Researcher: The target is the RRM domain of human probable RNA-binding protein 19: SRLIVKNLPNGMKEERFRQLFAAFGTLTDCSLKFTKDGKFRKFGFIGFKSEEEAQKAQKHFNKSFIDTSRITVEFCKS

The starting antibody Fv is: VH: EVQLQESGPGLAKPSQTLSLTCSVTGSSVTSNLWNWIRKFPGNKLEYMGYIDDEGDTYYNPSLKSQISITRDTSKNHYYLQLNSVTTEDTATYYCARLQKTGSPKGVWGTGTTVTVSS VL: DIVLTQSPASLPVSLGQRATISCRASKSVSETVGGVVHWYQQKPGQPPKPLIYLNKYLQSGVPARFSGSGSGTDFTLNIHPVEEEDAATYYCQHYYVNSFTFGGGTKLEIK

Here is the predicted structure of the unmutated complex.
Amino acid sequence: SRLIVKNLPNGMKEERFRQLFAAFGTLTDCSLKFTKDGKFRKFGFIGFKSEEEAQKAQKHFNKSFIDTSRITVEFCKS
Amino acid sequence: EVQLQESGPGLAKPSQTLSLTCSVTGSSVTSNLWNWIRKFPGNKLEYMGYIDDEGDTYYNPSLKSQISITRDTSKNHYYLQLNSVTTEDTATYYCARLQKTGSPKGVWGTGTTVTVSS
Amino acid sequence: DIVLTQSPASLPVSLGQRATISCRASKSVSETVGGVVHWYQQKPGQPPKPLIYLNKYLQSGVPARFSGSGSGTDFTLNIHPVEEEDAATYYCQHYYVNSFTFGGGTKLEIK
Repeated sequence: SRLIVKNLPNGMKEERFRQLFAAFGTLTDCSLKFTKDGKFRKFGFIGFKSEEEAQKAQKHFNKSFIDTSRITVEFCKS
Repeated sequence: EVQLQESGPGLAKPSQTLSLTCSVTGSSVTSNLWNWIRKFPGNKLEYMGYIDDEGDTYYNPSLKSQISITRDTSKNHYYLQLNSVTTEDTATYYCARLQKTGSPKGVWGTGTTVTVSS
Repeated sequence: DIVLTQSPASLPVSLGQRATISCRASKSVSETVGGVVHWYQQKPGQPPKPLIYLNKYLQSGVPARFSGSGSGTDFTLNIHPVEEEDAATYYCQHYYVNSFTFGGGTKLEIK
């Protein structure tokens, strides 16, 4: 029940990222990914306690806009 | 700052085609979801449809035989066309940038009232 | 199809008291969708103004006396304490697939 979220806008904060997805359930993982030099890679991961929560979040956010970015939300392979 | 402003005829007769324009500043119509909503007398809101960043459209099924949403990217406008109107189409029409994430907050135009009467 | 039923339709309230506005989604949607709503305030002569997103988060500039809660099919907007400027119509709004469905509205009136 882990999601990868891609094409996040520049300047995305972990707290904002967490709050958006926490609306759909209990998070077990929330991280944004950066290069060694600290440049935002514009993607992150969200883990949910249940598969149902993850499915609802994926359905709601996939191909939606955050700021001017159309994001994608996909399930990670297990 | 993103701003939207509707313009339209104010009055229309039954069976005519209603055409409205939304003028957008502060953002490109190719960069987000661009929506039409109307408010009827009695304060009920009805979602009508959108045109997205790729130019693809969605229409409320209750309107799909009447409605068309298009855009002009060079003028940064998008349009609503509603065919074969009746008095039941009397409403205040809003254009809006709505996002299903709710963040950043949606931006609405000021609205334009259209009265359909003989 | 999602139907959002707001209650009450009209809500008279005294300054300083609590206003509670309810929004209920239809059964056919609540079992397959994430169960989130957004809330809007509309004052006469103005377009709707976003208040709360994703059930409970305040939009920027919205006073802390507004709060939202709920899950599944039942959602609530609370205003406490009610101020004079809160006289308005309030709408809940749900998103499912491609459609932004609005509730019927609740008109808040100051006694």

Where do the two meet?

Modeller: The site spans target helices bearing Arg16, Gln19, Leu20, Phe24, His60 and Phe61, and a stretch of strand and loop bearing Phe65, Asp67 and Arg70. VL faces the helices, VH CDR-H1 and CDR-H2 cover the Phe65 side, and CDR-H3 reaches both. Every structure and outcome here is computed, and none is measured. Numbering runs sequentially along each chain, and the template is the best design so far.

Researcher: What happens with VL Gly34Ile?

Modeller: This CDR-L1 glycine only grazes target Phe24. Computed binding stays about level. Isoleucine grazes the same ring, so its extra hydrophobic bulk apparently finds little to cover.

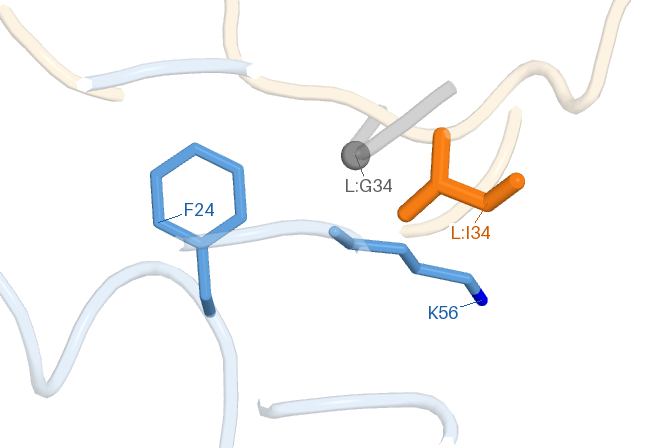
VL Gly34Ile near target Phe24 and Lys56, with the old residue gray, the new one orange and the target blue. The close-ups each come from a single predicted structure, whose polar contacts are dashed; some don't hold up in repeat predictions, and the text doesn't count them.

Researcher: And VH Pro104Glu?

Modeller: The proline, in CDR-H3, rests against target Asp67. The variant ranks lower and has no reliable placement on the target. Glutamate would bring a negative charge close to that aspartate and remove proline's restraint on the loop, and either could account for the loss.

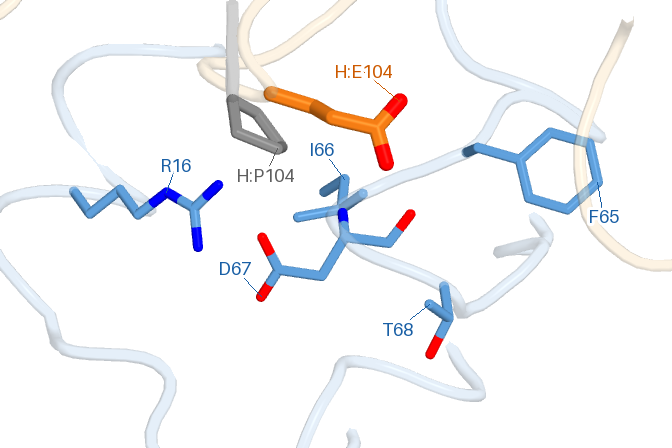
VH Pro104Glu laid onto the template's pose, with target Arg16, Phe65, Asp67 and their neighbours.

Researcher: What about VL Gly34Lys?

Modeller: Again the starting point is glycine's faint touch on target Phe24. The substitution is predicted to be harmless, but brings no gain and is not kept. Lysine forms a salt bridge with target Glu52 and lies against Lys56, while VH Ser103 gains a hydrogen bond to target Asp67. An exposed salt bridge may only just repay the cost of displacing water and ordering a flexible side chain.

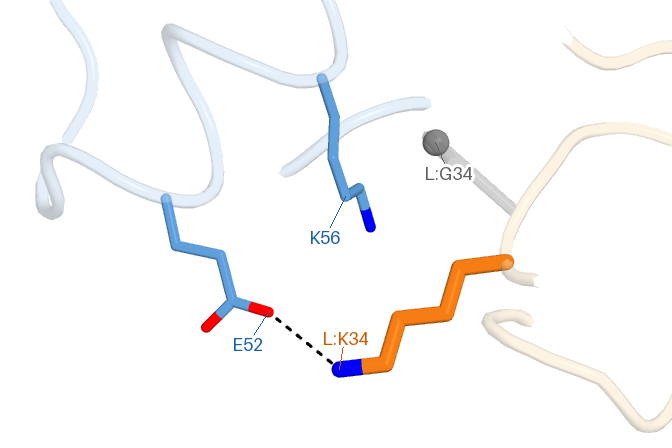
VL Gly34Lys with target Glu52 and Lys56, the old binder laid onto the new pose.

Researcher: How does VH Thr101Leu fare?

Modeller: This CDR-H3 threonine sits against target Phe61 and hydrogen-bonds to the backbone of target Phe65. Computed binding goes down sharply, and the complex can no longer be modelled with confidence. Leucine is larger and has no hydroxyl, so it probably crowds the site while giving up the hydrogen bond.

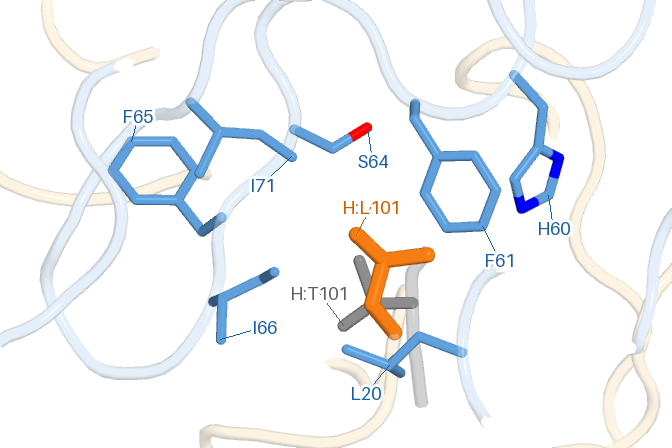
VH Thr101Leu among target residues including Leu20, Phe61 and Phe65.

Researcher: What does VL Thr32Ser do?

Modeller: That CDR-L1 threonine has no consistent contact with the target. The ranking is essentially unchanged. Serine makes none either, so the missing methyl group seems to matter little.

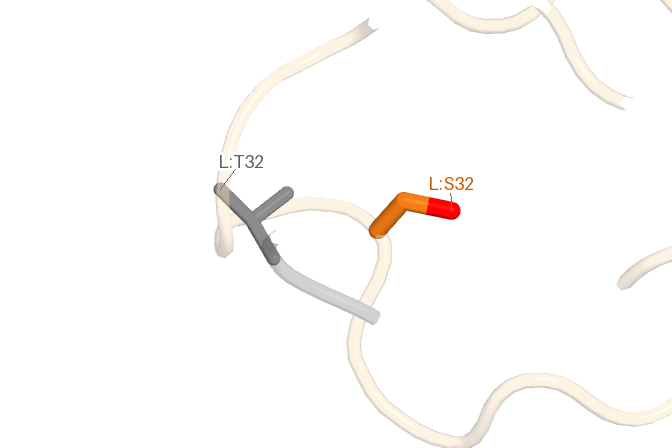
VL Thr32Ser, with no target residue close enough to draw.

Researcher: And VH Ser103Gly?

Modeller: Here a CDR-H3 serine hydrogen-bonds to target Arg16 through both backbone and side chain. Computed binding holds steady. Glycine has no lasting contact, and the variant also loses the bond from VH Lys100 to the target His60 backbone and the contact of VH Pro104 with target Asp67. The contacts don't explain why these losses cost so little.

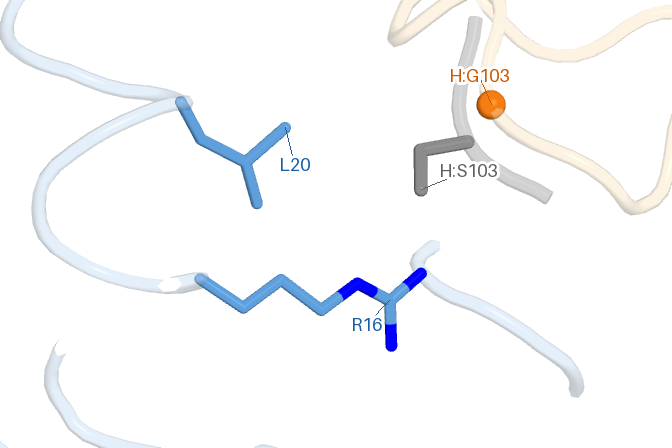
VH Ser103Gly beside target Arg16 and Leu20.

Researcher: What comes of VH Asn32Ala?

Modeller: The asparagine, in CDR-H1, leans on target Phe65 and hydrogen-bonds to the backbone of target Asp67. This variant ranks alongside the template. Alanine only brushes Phe65, which suggests that asparagine's interactions bring little net benefit.

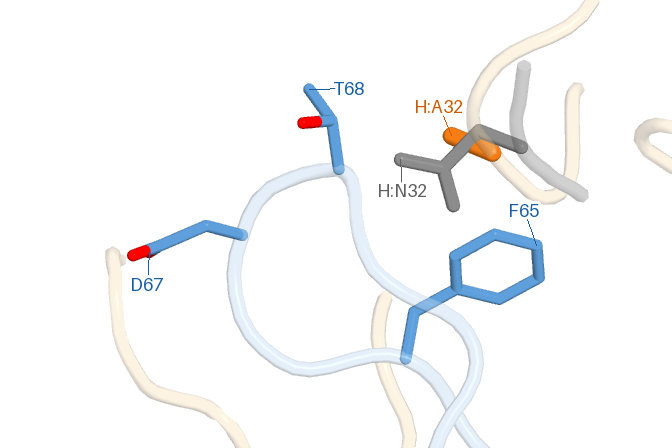
VH Asn32Ala with target Phe65, Asp67 and Thr68.

Researcher: How about VL Tyr96Phe?

Modeller: This CDR-L3 tyrosine lightly touches target Lys59. Removing its hydroxyl is predicted to be harmless. Phenylalanine makes fuller contact with Lys59, while VH Asn32 loses its contact with target Phe65. The two changes may offset each other, or both may be minor.

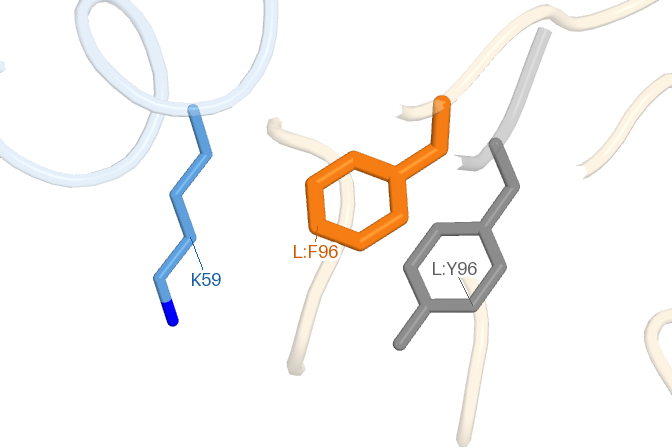
VL Tyr96Phe beside target Lys59.

Researcher: What happens with VH Asp53Ser?

Modeller: The aspartate, in CDR-H2, lies against target Phe65 and forms a salt bridge with target Arg70. There is no real change in computed binding. Serine keeps the ring contact without the bridge, perhaps affordably because neighbouring VH Asp52 also pairs with that arginine.

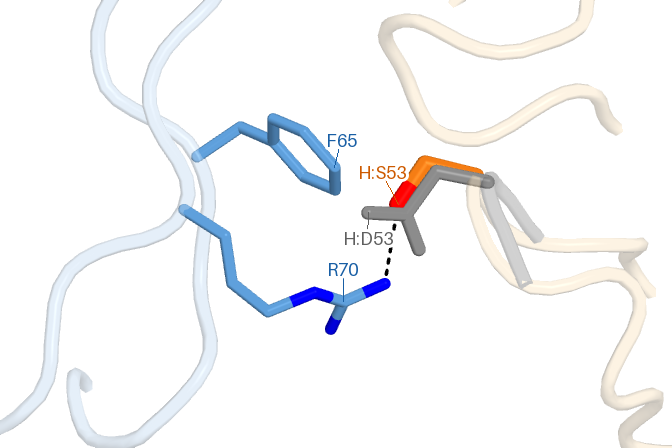
VH Asp53Ser with target Phe65 and Arg70.

Researcher: And VH Asn32Met?

Modeller: This replaces the asparagine that meets target Phe65 and the Asp67 backbone. It ranks about the same, so the starting design remains the template. Methionine lies against target Asp67 and Thr68 instead, apparently trading one modest set of contacts for another.

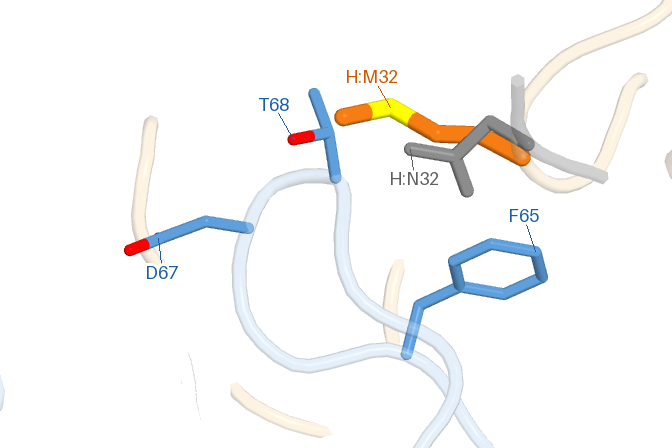
VH Asn32Met near target Phe65, Asp67 and Thr68.

Researcher: What does VL Tyr57Leu do?

Modeller: This CDR-L2 tyrosine rests on target Gln19 and hydrogen-bonds to its backbone. Computed binding goes up, and the variant becomes the template. Leucine keeps the Gln19 contact without the hydrogen bond. A smaller aliphatic side chain may sit more comfortably against this helix, though the contacts alone don't establish why.

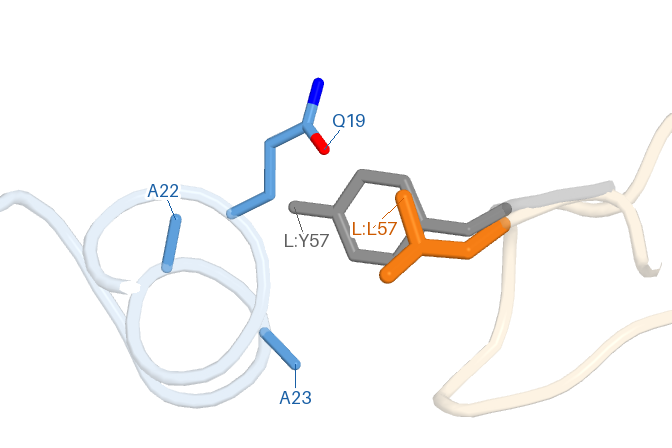
VL Tyr57Leu beside target Gln19, Ala22 and Ala23.

Researcher: How does VH Gln99Ile fare?

Modeller: In the current template, this CDR-H3 glutamine lies against target Phe65; in the starting design it bonds to the target Asp67 backbone. The variant ranks far lower, and its position on the target is uncertain. Isoleucine branches close to the backbone and lacks the amide, so it may disturb the shape of the loop.

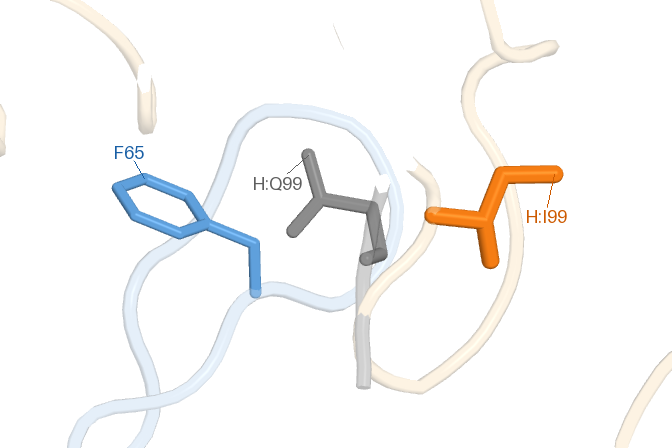
VH Gln99Ile beside target Phe65.

Researcher: What about VH Asn32Leu?

Modeller: The asparagine now has just its contact with target Phe65. The substitution is predicted to be very helpful, and joins VL Leu57 in the template. Leucine meets the same ring, and across the interface VL Asn55 gains a hydrogen bond to the target Ala23 backbone. Hydrophobicity alone seems insufficient, since alanine and methionine make no difference on the earlier template. Leucine's shape may suit the ring, where alanine is too short and methionine settles elsewhere.

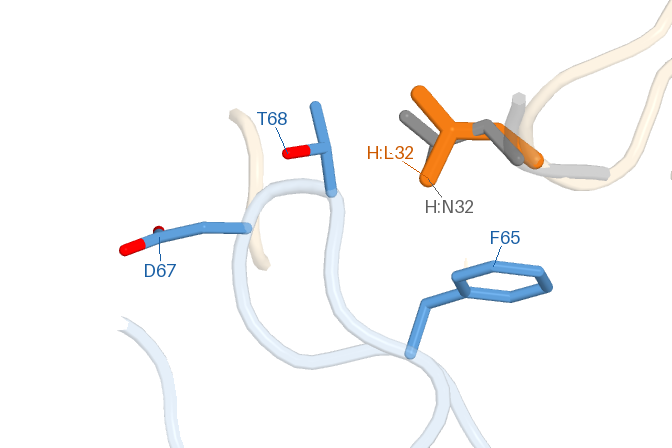
VH Asn32Leu with target Phe65, Asp67 and Thr68.

Researcher: And VH Lys100Glu?

Modeller: This CDR-H3 lysine uses its backbone to hydrogen-bond to target His60. Reversing the charge is predicted to be harmful. Glutamate only skims target Ser64 and Phe65, and the loop's bonds rearrange. VH Thr101 exchanges the target Phe65 backbone for His60, while VH Ser103 loses bonds to target Arg16 and Asp67 and the VH Gly102 backbone gains bonds to both. The loop probably sits less favourably despite its new bonds.

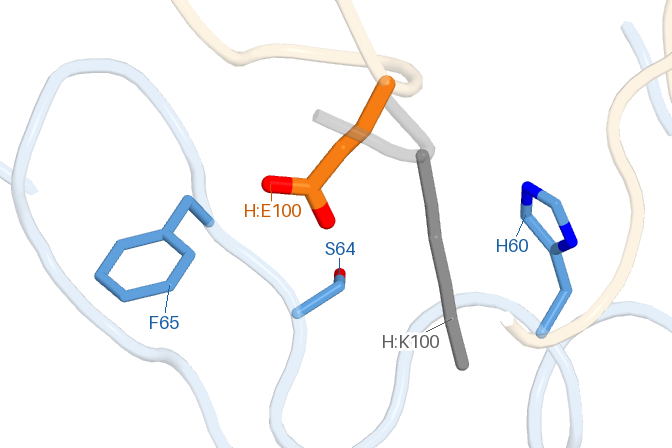
VH Lys100Glu near target His60, Ser64 and Phe65.

Researcher: What comes of VH Leu32Lys?

Modeller: The leucine rests on target Phe65. With lysine, computed binding goes down steeply, so leucine stays. Lysine still reaches Phe65 and adds target Thr68, and VH Lys100 gains contact with target Ser64, but the bond from VL Asn55 to target Ala23 disappears. Touching the ring is evidently not enough, and placing a charge beside it may be costly.

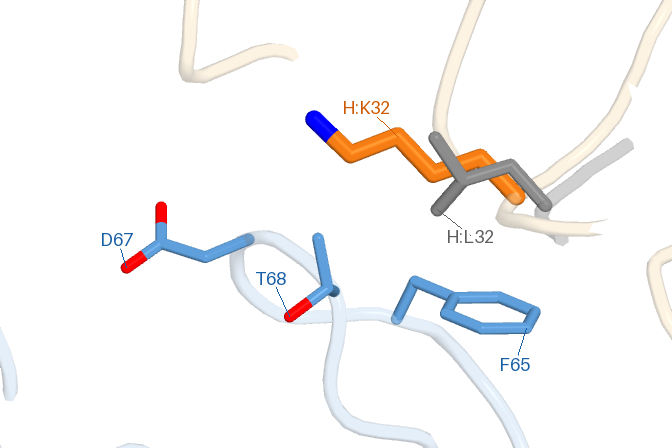
VH Leu32Lys with target Phe65, Asp67 and Thr68.

Researcher: How about VL Tyr96Arg?

Modeller: In this template the tyrosine has no persistent target contact. The variant ranks about level and is not adopted. Arginine finds no partner either, which, together with the phenylalanine result, suggests a peripheral position.

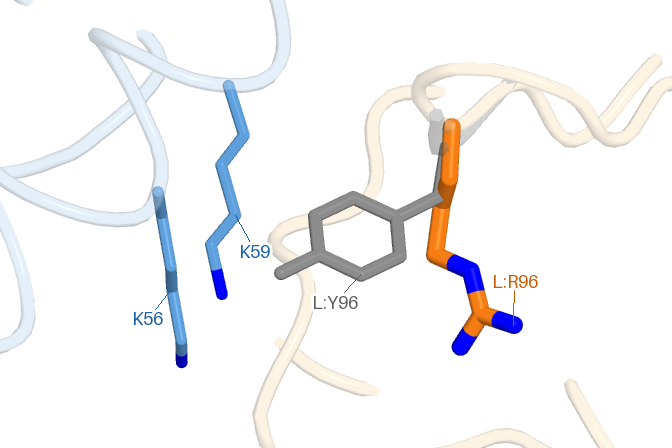
VL Tyr96Arg near target Lys56 and Lys59.

Researcher: What does VL Thr32Asn do?

Modeller: The threonine now brushes target Glu52 and Lys56. Computed binding hardly moves, and the template stands. Asparagine makes no stable contact, although VH Leu33 picks up target Phe65. As with serine, little seems to depend on this side chain.

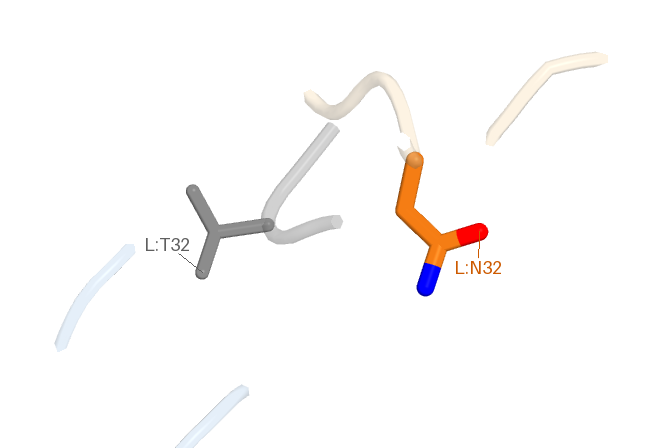
VL Thr32Asn, the old binder laid onto the new pose, with no target residue close enough to draw.

Researcher: Which design comes out best overall?

Modeller: The one carrying VL Tyr57Leu/VH Asn32Leu. It ranks far higher than the start, though its predicted interface is only moderately confident. Its sequence is: VH: EVQLQESGPGLAKPSQTLSLTCSVTGSSVTSLLWNWIRKFPGNKLEYMGYIDDEGDTYYNPSLKSQISITRDTSKNHYYLQLNSVTTEDTATYYCARLQKTGSPKGVWGTGTTVTVSS VL: DIVLTQSPASLPVSLGQRATISCRASKSVSETVGGVVHWYQQKPGQPPKPLIYLNKLLQSGVPARFSGSGSGTDFTLNIHPVEEEDAATYYCQHYYVNSFTFGGGTKLEIK

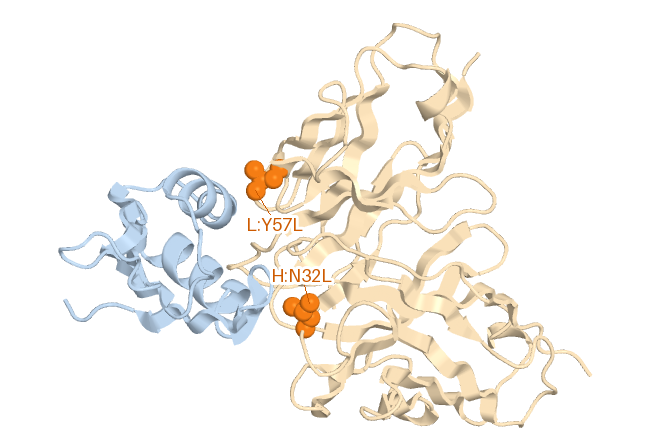
The whole final complex, with the target pale blue, the binder pale orange and the side chains that differ from the start as orange spheres.

Researcher: So what does this target want from a binder?

Modeller: The predictions favour a medium-sized, branched hydrophobic side chain on each side of the site: leucine at VH 32 against target Phe65, and leucine at VL 57 against target Gln19 and Leu20. VL Val36 and Leu54 cover target Phe24 and Leu20, and VH Asp52 pairs with target Arg70, though no variant tests those positions.

In CDR-H3, they favour keeping VH Gln99, Lys100, Thr101 and Pro104, with the small threonine both meeting target Phe61 and bonding to the Phe65 backbone. Each is compared with only one alternative. What they argue against is bulky hydrophobic replacement at VH 99 or 101, glutamate at VH 100 or 104, and lysine at VH 32.

VL 32, 34 and 96 and VH 53 and 103 tolerate the substitutions tried. A salt bridge can be added at VL 34 or removed at VH 53 with little change in computed binding, so the predictions favour refining the fit at target Phe65 and the Gln19 helix over adding polar contacts at the edge.